# Fitting a minibinder to a glyoxalase-family surface

How do you grip a surface where greasy side chains sit among charges and exposed backbone? A binder has to cover the nonpolar parts without stranding polar groups that were content in water. That is the problem at this site on a catechol 2,3-dioxygenase-like lactoylglutathione lyase family enzyme from Pseudomonadota.

Target sequence: MFSHIQLGARDLPRLAAFYDHVLEPIGLVRLESVSDGGPPDIVWHRPGTRWPLFILQYPWNGLPATWGNGSQVSFSAPSREAVDLAWRRVVDQGGLSEGVPDLRPNYGPDFYAAYGRDPEGNKLCFAHAERLEAQLSGGELMSQSV

Starting binder, 76 residues: MSFEEFVQKVNEEAEKAFAGVETQEDLEEALAEIKANSKYFEVEDPEEGKAYLERLIAMYKDMIEEQIAAREAAKQ

Predicted structure:
Amino acid sequence: MFSHIQLGARDLPRLAAFYDHVLEPIGLVRLESVSDGGPPDIVWHRPGTRWPLFILQYPWNGLPATWGNGSQVSFSAPSREAVDLAWRRVVDQGGLSEGVPDLRPNYGPDFYAAYGRDPEGNKLCFAHAERLEAQLSGGELMSQSV
Amino acid sequence: MSFEEFVQKVNEEAEKAFAGVETQEDLEEALAEIKANSKYFEVEDPEEGKAYLERLIAMYKDMIEEQIAAREAAKQ
């Protein structure tokens, strides 16, 4: 299980504003940042828990951040409506679409996902499936509640 | 056409146009092809379509130039 995911930022204020809008439908909000002794960072979490975190930070070596060709960060969305809204906000807030919201049956009959890129080129996915949500919430057996 | 339909179409065109781009000349040809083939004026709000197209062009240009530069550096 991931404790956190981190991306580098070239323009931290601009990129953080993008993620504020995009992550709201996902249920992630800013967490007050505590200095780690490094460059400025901005952190999101789910209310009521500290972990897991999504982090933007300037790179520790002082060089410009780069997007990772072949990398993708995927967020579990609470509903299909959340997938739709996150995708639209990606496009409205200066990102690009990499795949409109739709069923992706090769990942399962209920797998509903959209893809995007943030303004700095990092690839994103937003996915919802009732069975996936049940498994993530309760471990391996919560899927029976569907 | 709806904005979502336009976005899907232009993304498909970009994927095809950027396939196999290895040089700056390839990139310039791909960018020109995307501009020439775009139907942004058929979007319900053509200004929204045009703005998206311009953003796509600018971002893909930057990303692919980084890939070209990285490839050139790797030759040393």
């Amino acid at each position: 299980m991931f404790s956190h995911i981190q991306l580098g930022a070239r323009d931290l204020p601009r990129l953080a504003a993008f993620y504020d809008h995009v992550l709201e439908p996902i249920g992630l909000v800013r967490l007050e940042s505590v200095s780690d002794g490094g460059p400025p960072d901005i952190v999101w979490h789910r209310p009521g828990t500290r972990w897991p975190l999504f982090i933007l930070q300037y790179p520790w070596n002082g060089l410009p951040a780069t997007w990772g060709n072949g990398s993708q960060v995927s967020f579990s969305a609470p509903s299909r409506e959340a997938v739709d809204l996150a995708w639209r906000r990606v496009v409205d807030q200066g990102g690009l679409s990499e795949g409109v919201p739709d069923l992706r049956p090769n990942y399962g009959p209920d797998f509903y996902a959209a893809y995007g890129r943030d303004p700095e080129g990092n690839k994103l996915c937003f996915a919802h499936a009732e069975r996936l949500e049940a498994q993530l919430s309760g471990g391996e057996l919560m899927s029976q509640s569907v | 056409m709806s904005f979502e339909e336009f976005v899907q179409k232009v993304n498909e065109e970009a994927e095809k146009a950027f396939a196999g781009v290895e040089t700056q000349e390839d990139l310039e040809e791909a960018l020109a092809e995307i501009k020439a083939n775009s139907k942004y004026f058929e979007v319900e709000d053509p200004e929204e379509g045009k703005a998206y197209l311009e953003r796509l062009i600018a971002m893909y240009k930057d990303m692919i130039e980084e890939q070209i530069a990285a490839r050139e550096a790797a030759k040393q």

On the target, a helix carrying Trp87, Arg88 and Val91 leads into a strand running from Leu96 through Glu98, with Trp67 and Arg117 further across the site. The binder meets this surface with its first and third helices.

Nothing here is measured: the structures are predicted, and every binding outcome is inferred from them. Each step tests a substitution in the best design so far, which we call the template.

## 1. p.Arg55Lys

Does p.Arg55Lys improve binding to the target? No, predicted binding is neither better nor worse. The binder's Arg55, on helix 3, hydrogen-bonds to the backbone of target Val91 and Gly95 while lying against Gly94 and Leu96. Lysine, also long and positive, keeps all of this and packs against Gly95 too. Binder Asn11 loses its bond to the target's Ser97 backbone at no apparent net cost. The template keeps arginine.

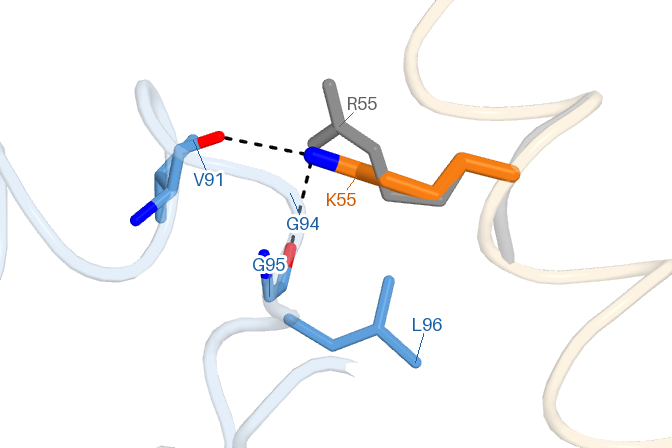
The p.Arg55Lys substitution near target Val91, Gly94, Gly95 and Leu96, with the old side chain gray, the new one orange and target residues blue. Only one of the repeated predictions is pictured each time, with dashes for its possible hydrogen bonds; a bond that most other predictions lack is treated as absent in the text.

## 2. p.Met63Ile

Should we consider p.Met63Ile a downgrade from the template? Yes, a predicted downgrade. Further along helix 3, Met63 rests against the target's Trp67, Arg117 and Gly121. Isoleucine still touches Trp67 and Arg117 but misses Gly121. Both side chains are nonpolar, so shape is the likely issue: isoleucine branches near the backbone and lacks methionine's flexible reach.

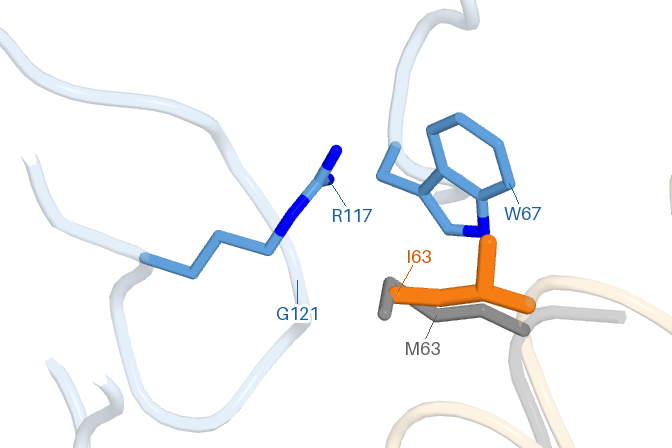
The p.Met63Ile substitution with target Trp67, Arg117 and Gly121.

## 3. p.Asn11His

How should p.Asn11His rank against the template? Above it, by prediction. On helix 1, Asn11 hydrogen-bonds to target Ser97, including its backbone. Histidine bonds to the backbone of Glu98 instead and packs against that residue, while binder Gln8 gains a bond to the target's Val100 backbone.

A ring that can both pack and hydrogen-bond seems to suit this strand, enough to outweigh losing the contacts of binder Phe3 and Glu48 with target Arg88. Glu48 also stops crowding the like-charged target Asp92. His11 joins the template.

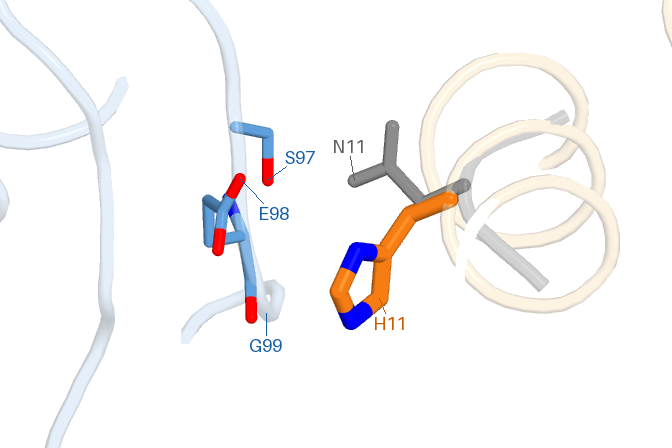
The p.Asn11His substitution beside target Ser97, Glu98 and Gly99.

## 4. p.Phe3Gln

What is the verdict on p.Phe3Gln? Strongly detrimental, according to the prediction. Phe3, at the start of helix 1, covers the target's Val91. With glutamine there, the binder has no reliable placement on the target, so we have no new contacts to inspect. A polar amide is probably a poor cover for an exposed valine.

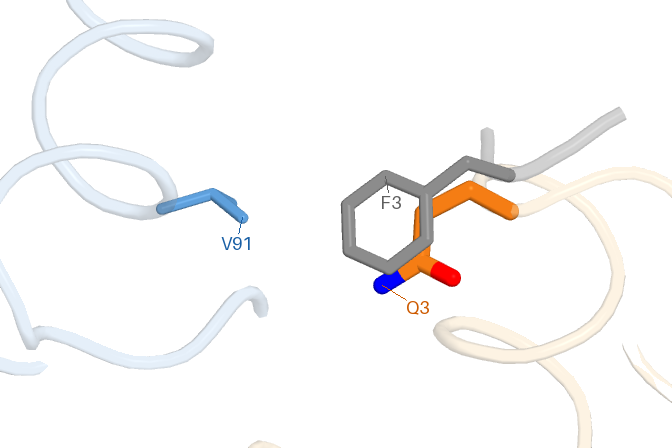
The p.Phe3Gln substitution next to target Val91.

## 5. p.Arg55Gln

Does p.Arg55Gln leave binding intact? No, it is expected to impair it. Glutamine keeps the contact with target Gly94 and the bond to the Gly95 backbone, but gives up Val91 and Leu96. Elsewhere, binder Gln67 loses a hydrogen bond to target Asn69, and binder Glu48 sits near target Asp92 again. Since lysine is tolerated, length, positive charge or both probably matter where backbone carbonyls emerge from the end of the target's helix.

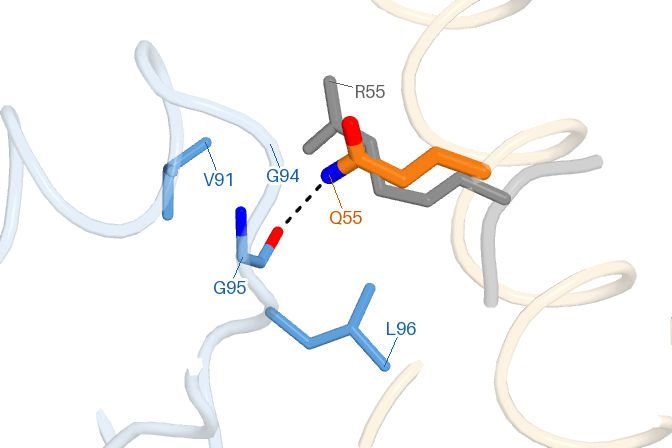
The p.Arg55Gln substitution with target Val91, Gly94, Gly95 and Leu96.

## 6. p.Val7Gln

What happens when the binder carries p.Val7Gln? Predicted binding deteriorates. In the template, Val7 on helix 1 packs against target Trp87; glutamine touches Val91 instead. The neighbouring binder residue Gln8 loses both its packing and its hydrogen bond at target Val100, and a new contact between binder Glu66 and target Thr66 does not compensate. A compact nonpolar side chain may seat this helix better.

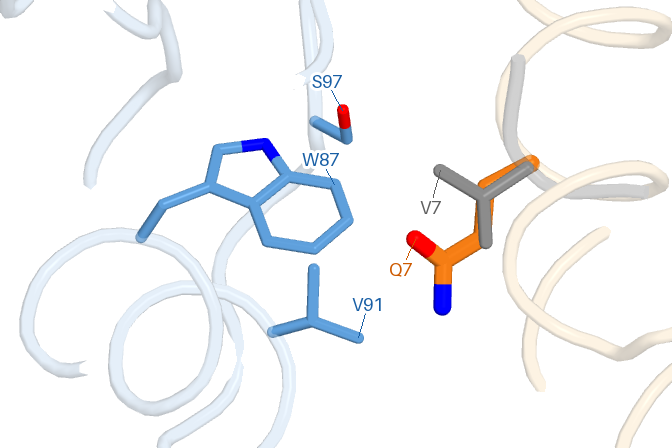
The p.Val7Gln substitution among target Trp87, Val91 and Ser97.

## 7. p.Met63Trp

Is p.Met63Trp an improvement in binding? No, it is predicted to be a large regression. Methionine fits against the target's Trp67, Arg117 and Gly121, whereas the tryptophan variant yields no trustworthy complex. Tryptophan offers more nonpolar surface, but its rigid double ring may be too bulky for this spot.

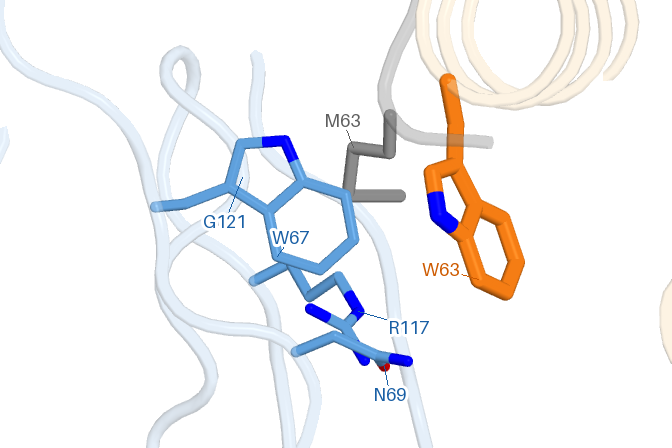
The p.Met63Trp substitution with target Trp67, Asn69, Arg117 and Gly121.

## 8. p.Tyr52Glu

Would p.Tyr52Glu count as a downgrade? Yes, and the predicted drop is steep. Tyr52 on helix 3 both packs against target Val91 and Leu96 and hydrogen-bonds to the Ser97 backbone. With glutamate, the binding arrangement becomes uncertain. The likely reason is that a shorter, charged side chain cannot replace the ring and would be costly to bury against these nonpolar residues.

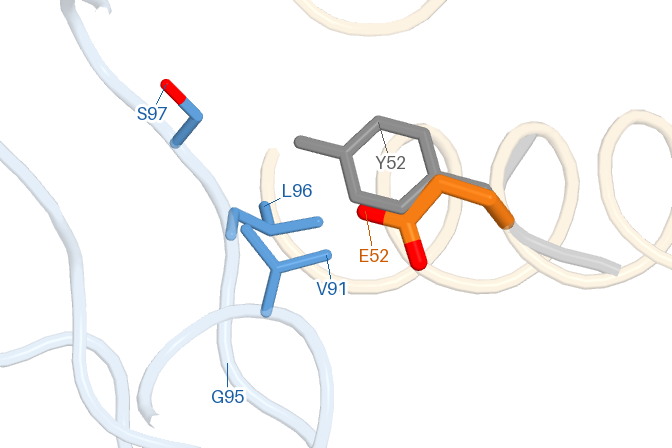
The p.Tyr52Glu variant laid onto the template's pose, with target Val91, Gly95, Leu96 and Ser97.

## 9. p.Met59Phe

Where does p.Met59Phe rank against the template? Below it in predicted binding. Met59 on helix 3 packs against target Leu96 and Pro119. Phenylalanine keeps Leu96 but exchanges Pro119 for Arg117 and Gly121, where binder Met63 already sits.

Met63 loses its own contact with Arg117, and binder Tyr60 loses target Leu96 and Glu98. Binder Phe3 and Glu48 regain target Arg88, but the ring appears to crowd its neighbours out of more useful interactions.

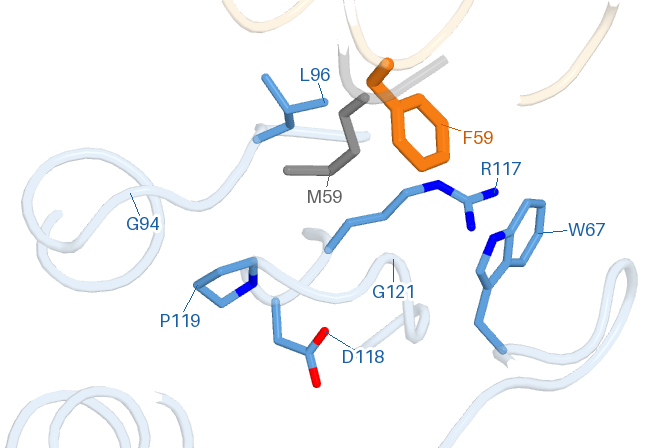
The p.Met59Phe substitution with target Trp67, Gly94, Leu96, Arg117, Asp118, Pro119 and Gly121.

## 10. p.Arg55Ala

And the verdict on p.Arg55Ala? Detrimental, as modelled. Alanine's side chain cannot hydrogen-bond to the backbone of target Val91 or Gly95, and it only grazes Leu96. Target Arg88 also switches its salt bridge from binder Glu4 to Glu48 and regains contact with Phe3. Together with lysine and glutamine, this suggests that position 55 needs a long, positively charged hydrogen-bond donor.

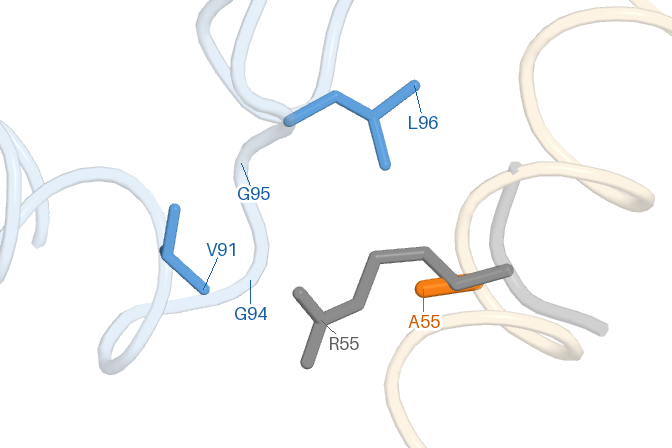
The p.Arg55Ala substitution near target Val91, Gly94, Gly95 and Leu96.

## 11. p.Phe3Trp

Does binding survive p.Phe3Trp intact? No, the prediction is severe impairment. The template's phenylalanine lies against target Val91, but with tryptophan no dependable bound position emerges. Aromatic character alone is apparently not enough. Taken with the glutamine result, this points to a spot that wants a nonpolar side chain of about phenylalanine's size.

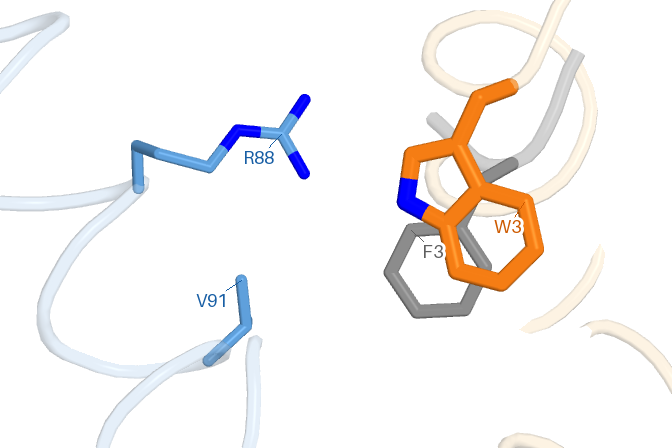
The p.Phe3Trp substitution beside target Arg88 and Val91.

## 12. p.Met63Glu

What does p.Met63Glu do to binding? It is predicted to deteriorate sharply, and the complex can no longer be modelled with confidence. Glutamate could in principle pair with target Arg117. However, methionine packs against that residue along with Trp67 and Gly121, and a carboxylate in such a setting may lose more by leaving water than it could recover from a salt bridge.

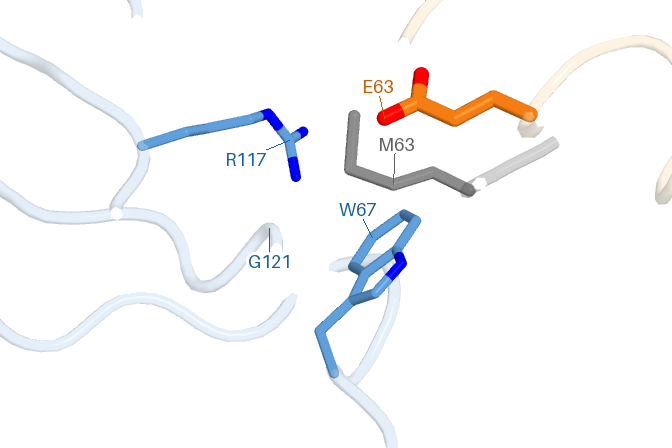
The p.Met63Glu substitution with target Trp67, Arg117 and Gly121.

## 13. p.Tyr52His

Does p.Tyr52His represent an improvement? No, a predicted regression. Histidine holds on to target Leu96 but loses tyrosine's contact with Val91 and its bond to the Ser97 backbone. Binder Glu4 also loses its salt bridge to target Arg88, and binder Glu48 approaches target Asp92. The smaller ring fares better than glutamate, yet seems too short to do all of tyrosine's work.

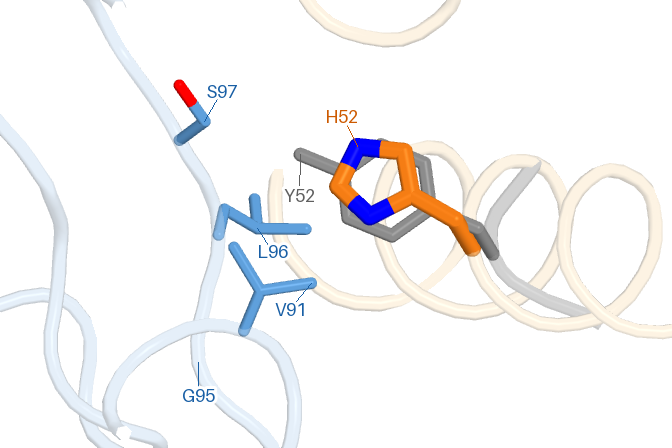
The p.Tyr52His substitution with target Val91, Gly95, Leu96 and Ser97.

## 14. p.Met63Ala

Is p.Met63Ala a downgrade from the template? Yes, a large one by prediction, with no convincing bound structure. A lone methyl group presumably cannot span the target's Trp67, Arg117 and Gly121. With isoleucine falling short and tryptophan and glutamate doing far worse, methionine seems to offer the best mix of length, flexibility and nonpolar character here.

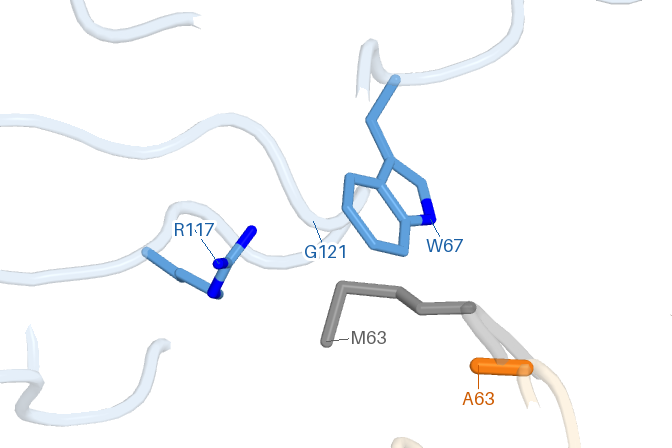
The p.Met63Ala substitution with target Trp67, Arg117 and Gly121.

## 15. p.Tyr60Glu

How does p.Tyr60Glu rank against the template? About level with it in predicted binding. Tyr60 on helix 3 packs against target Leu96 and hydrogen-bonds to Glu98. Glutamate drops both interactions and puts a negative charge near Glu98.

Those contacts do not explain the even result. Binder Phe3 and Glu48 regain target Arg88, which may compensate, or the tyrosine may contribute little. The template keeps Tyr60.

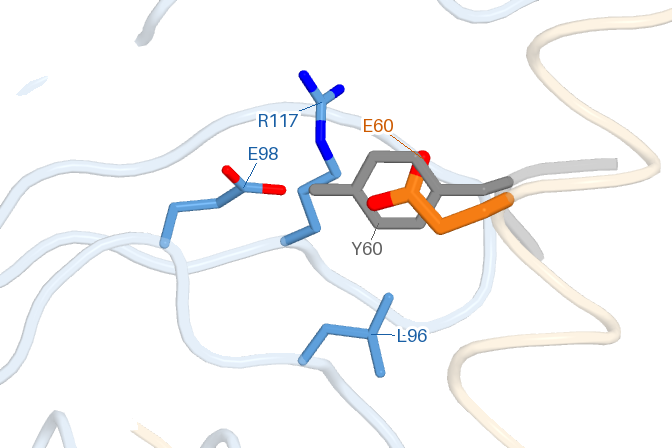
The p.Tyr60Glu substitution among target Leu96, Glu98 and Arg117.

## 16. p.Tyr60Lys

What is the verdict on p.Tyr60Lys? Beneficial, the prediction says. Lysine preserves tyrosine's packing against target Leu96 and replaces the hydrogen bond to Glu98 with a salt bridge, despite the like charge of nearby target Arg117.

Binder Phe3 and Glu48 again contact target Arg88, with Glu48 close to Asp92. That also happens with glutamate at position 60, so lysine's pairing of a nonpolar stem with a positive tip is the likelier source of the gain. Lys60 joins His11 in the template.

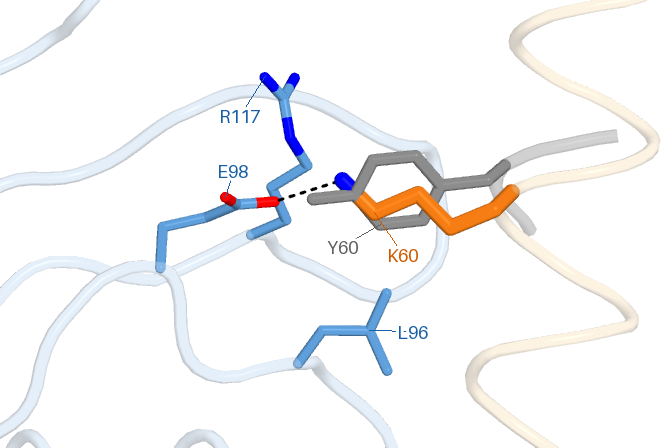
The p.Tyr60Lys substitution among target Leu96, Glu98 and Arg117.

## 17. p.Phe41Lys

Does p.Phe41Lys leave binding intact? Yes, predicted binding is essentially untouched. Position 41 lies in a binder loop, and neither phenylalanine nor lysine makes lasting contact with the target. That probably explains why so big a chemical change goes unnoticed. The template keeps Phe41.

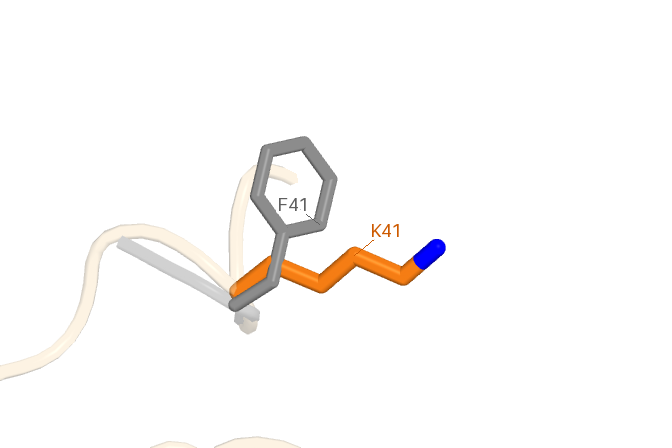
The p.Phe41Lys substitution, with no target residue close enough to draw.

## 18. p.Ser2Thr

What happens to binding with p.Ser2Thr? It is expected to stay level. Ser2 sits just before helix 1, and neither it nor threonine engages the target consistently. Adding a methyl group while keeping the hydroxyl is a mild change, and the template stays as it is.

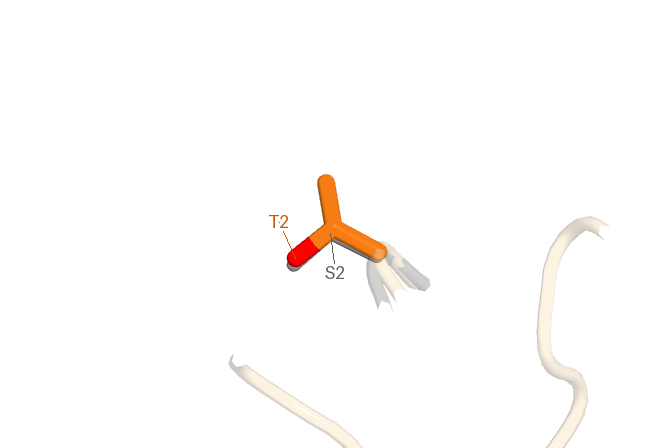
The p.Ser2Thr substitution, with no target residue in drawing range.

## 19. p.His11Asn

Does p.His11Asn improve on the template? No, it is a predicted regression. Restoring the original asparagine trades histidine's packing and backbone bond at target Glu98 for the old bonds to Ser97. Binder Gln8 loses its bond to the target's Val100 backbone, and binder Leu56 loses contact with target Leu96. Histidine's advantage thus holds with either tyrosine or lysine at position 60, and it stays.

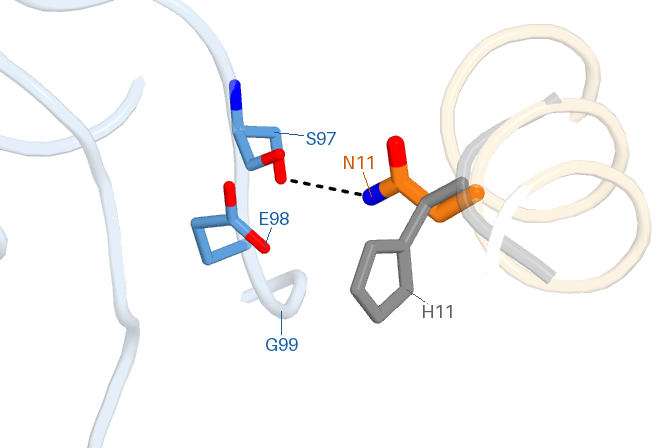
The p.His11Asn substitution beside target Ser97, Glu98 and Gly99.

## What this target wants

The best design carries p.Asn11His + p.Tyr60Lys. It is predicted to bind far better than the starting design, with a confidently modelled interface.

Final sequence: MSFEEFVQKVHEEAEKAFAGVETQEDLEEALAEIKANSKYFEVEDPEEGKAYLERLIAMKKDMIEEQIAAREAAKQ

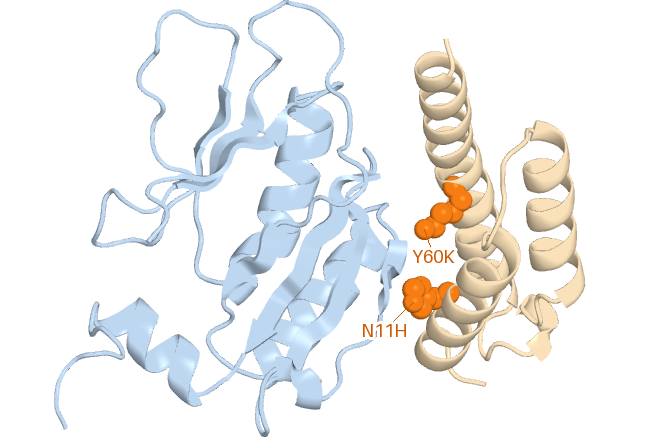
The whole final complex, with the target pale blue, the binder pale orange and the side chains that differ from the start as orange spheres.

The predictions favor closely fitted packing from both binder helices. On helix 1, that means Phe3 against target Val91 and a compact nonpolar Val7 against Trp87. On helix 3, it means Tyr52 spanning target Val91, Leu96 and the Ser97 backbone, a flexible Met59 against Leu96 and Pro119, and Met63 reaching Trp67, Arg117 and Gly121.

Around that core, they favor polar side chains that also pack. Binder position 55 takes arginine or lysine to meet the backbone of target Val91 and Gly95. Both retained substitutions engage target Glu98, with His11 bonding to its backbone and Lys60 pairing with its charge.

The changes to avoid, by these predictions, are larger rings at binder positions 3, 59 and 63, shorter side chains at 52, 55 and 63, glutamine at 3 or 7, and a negative charge at 52 or 63. Positions 2 and 41, which stay clear of the target, tolerate the substitutions tried but offer no predicted gain.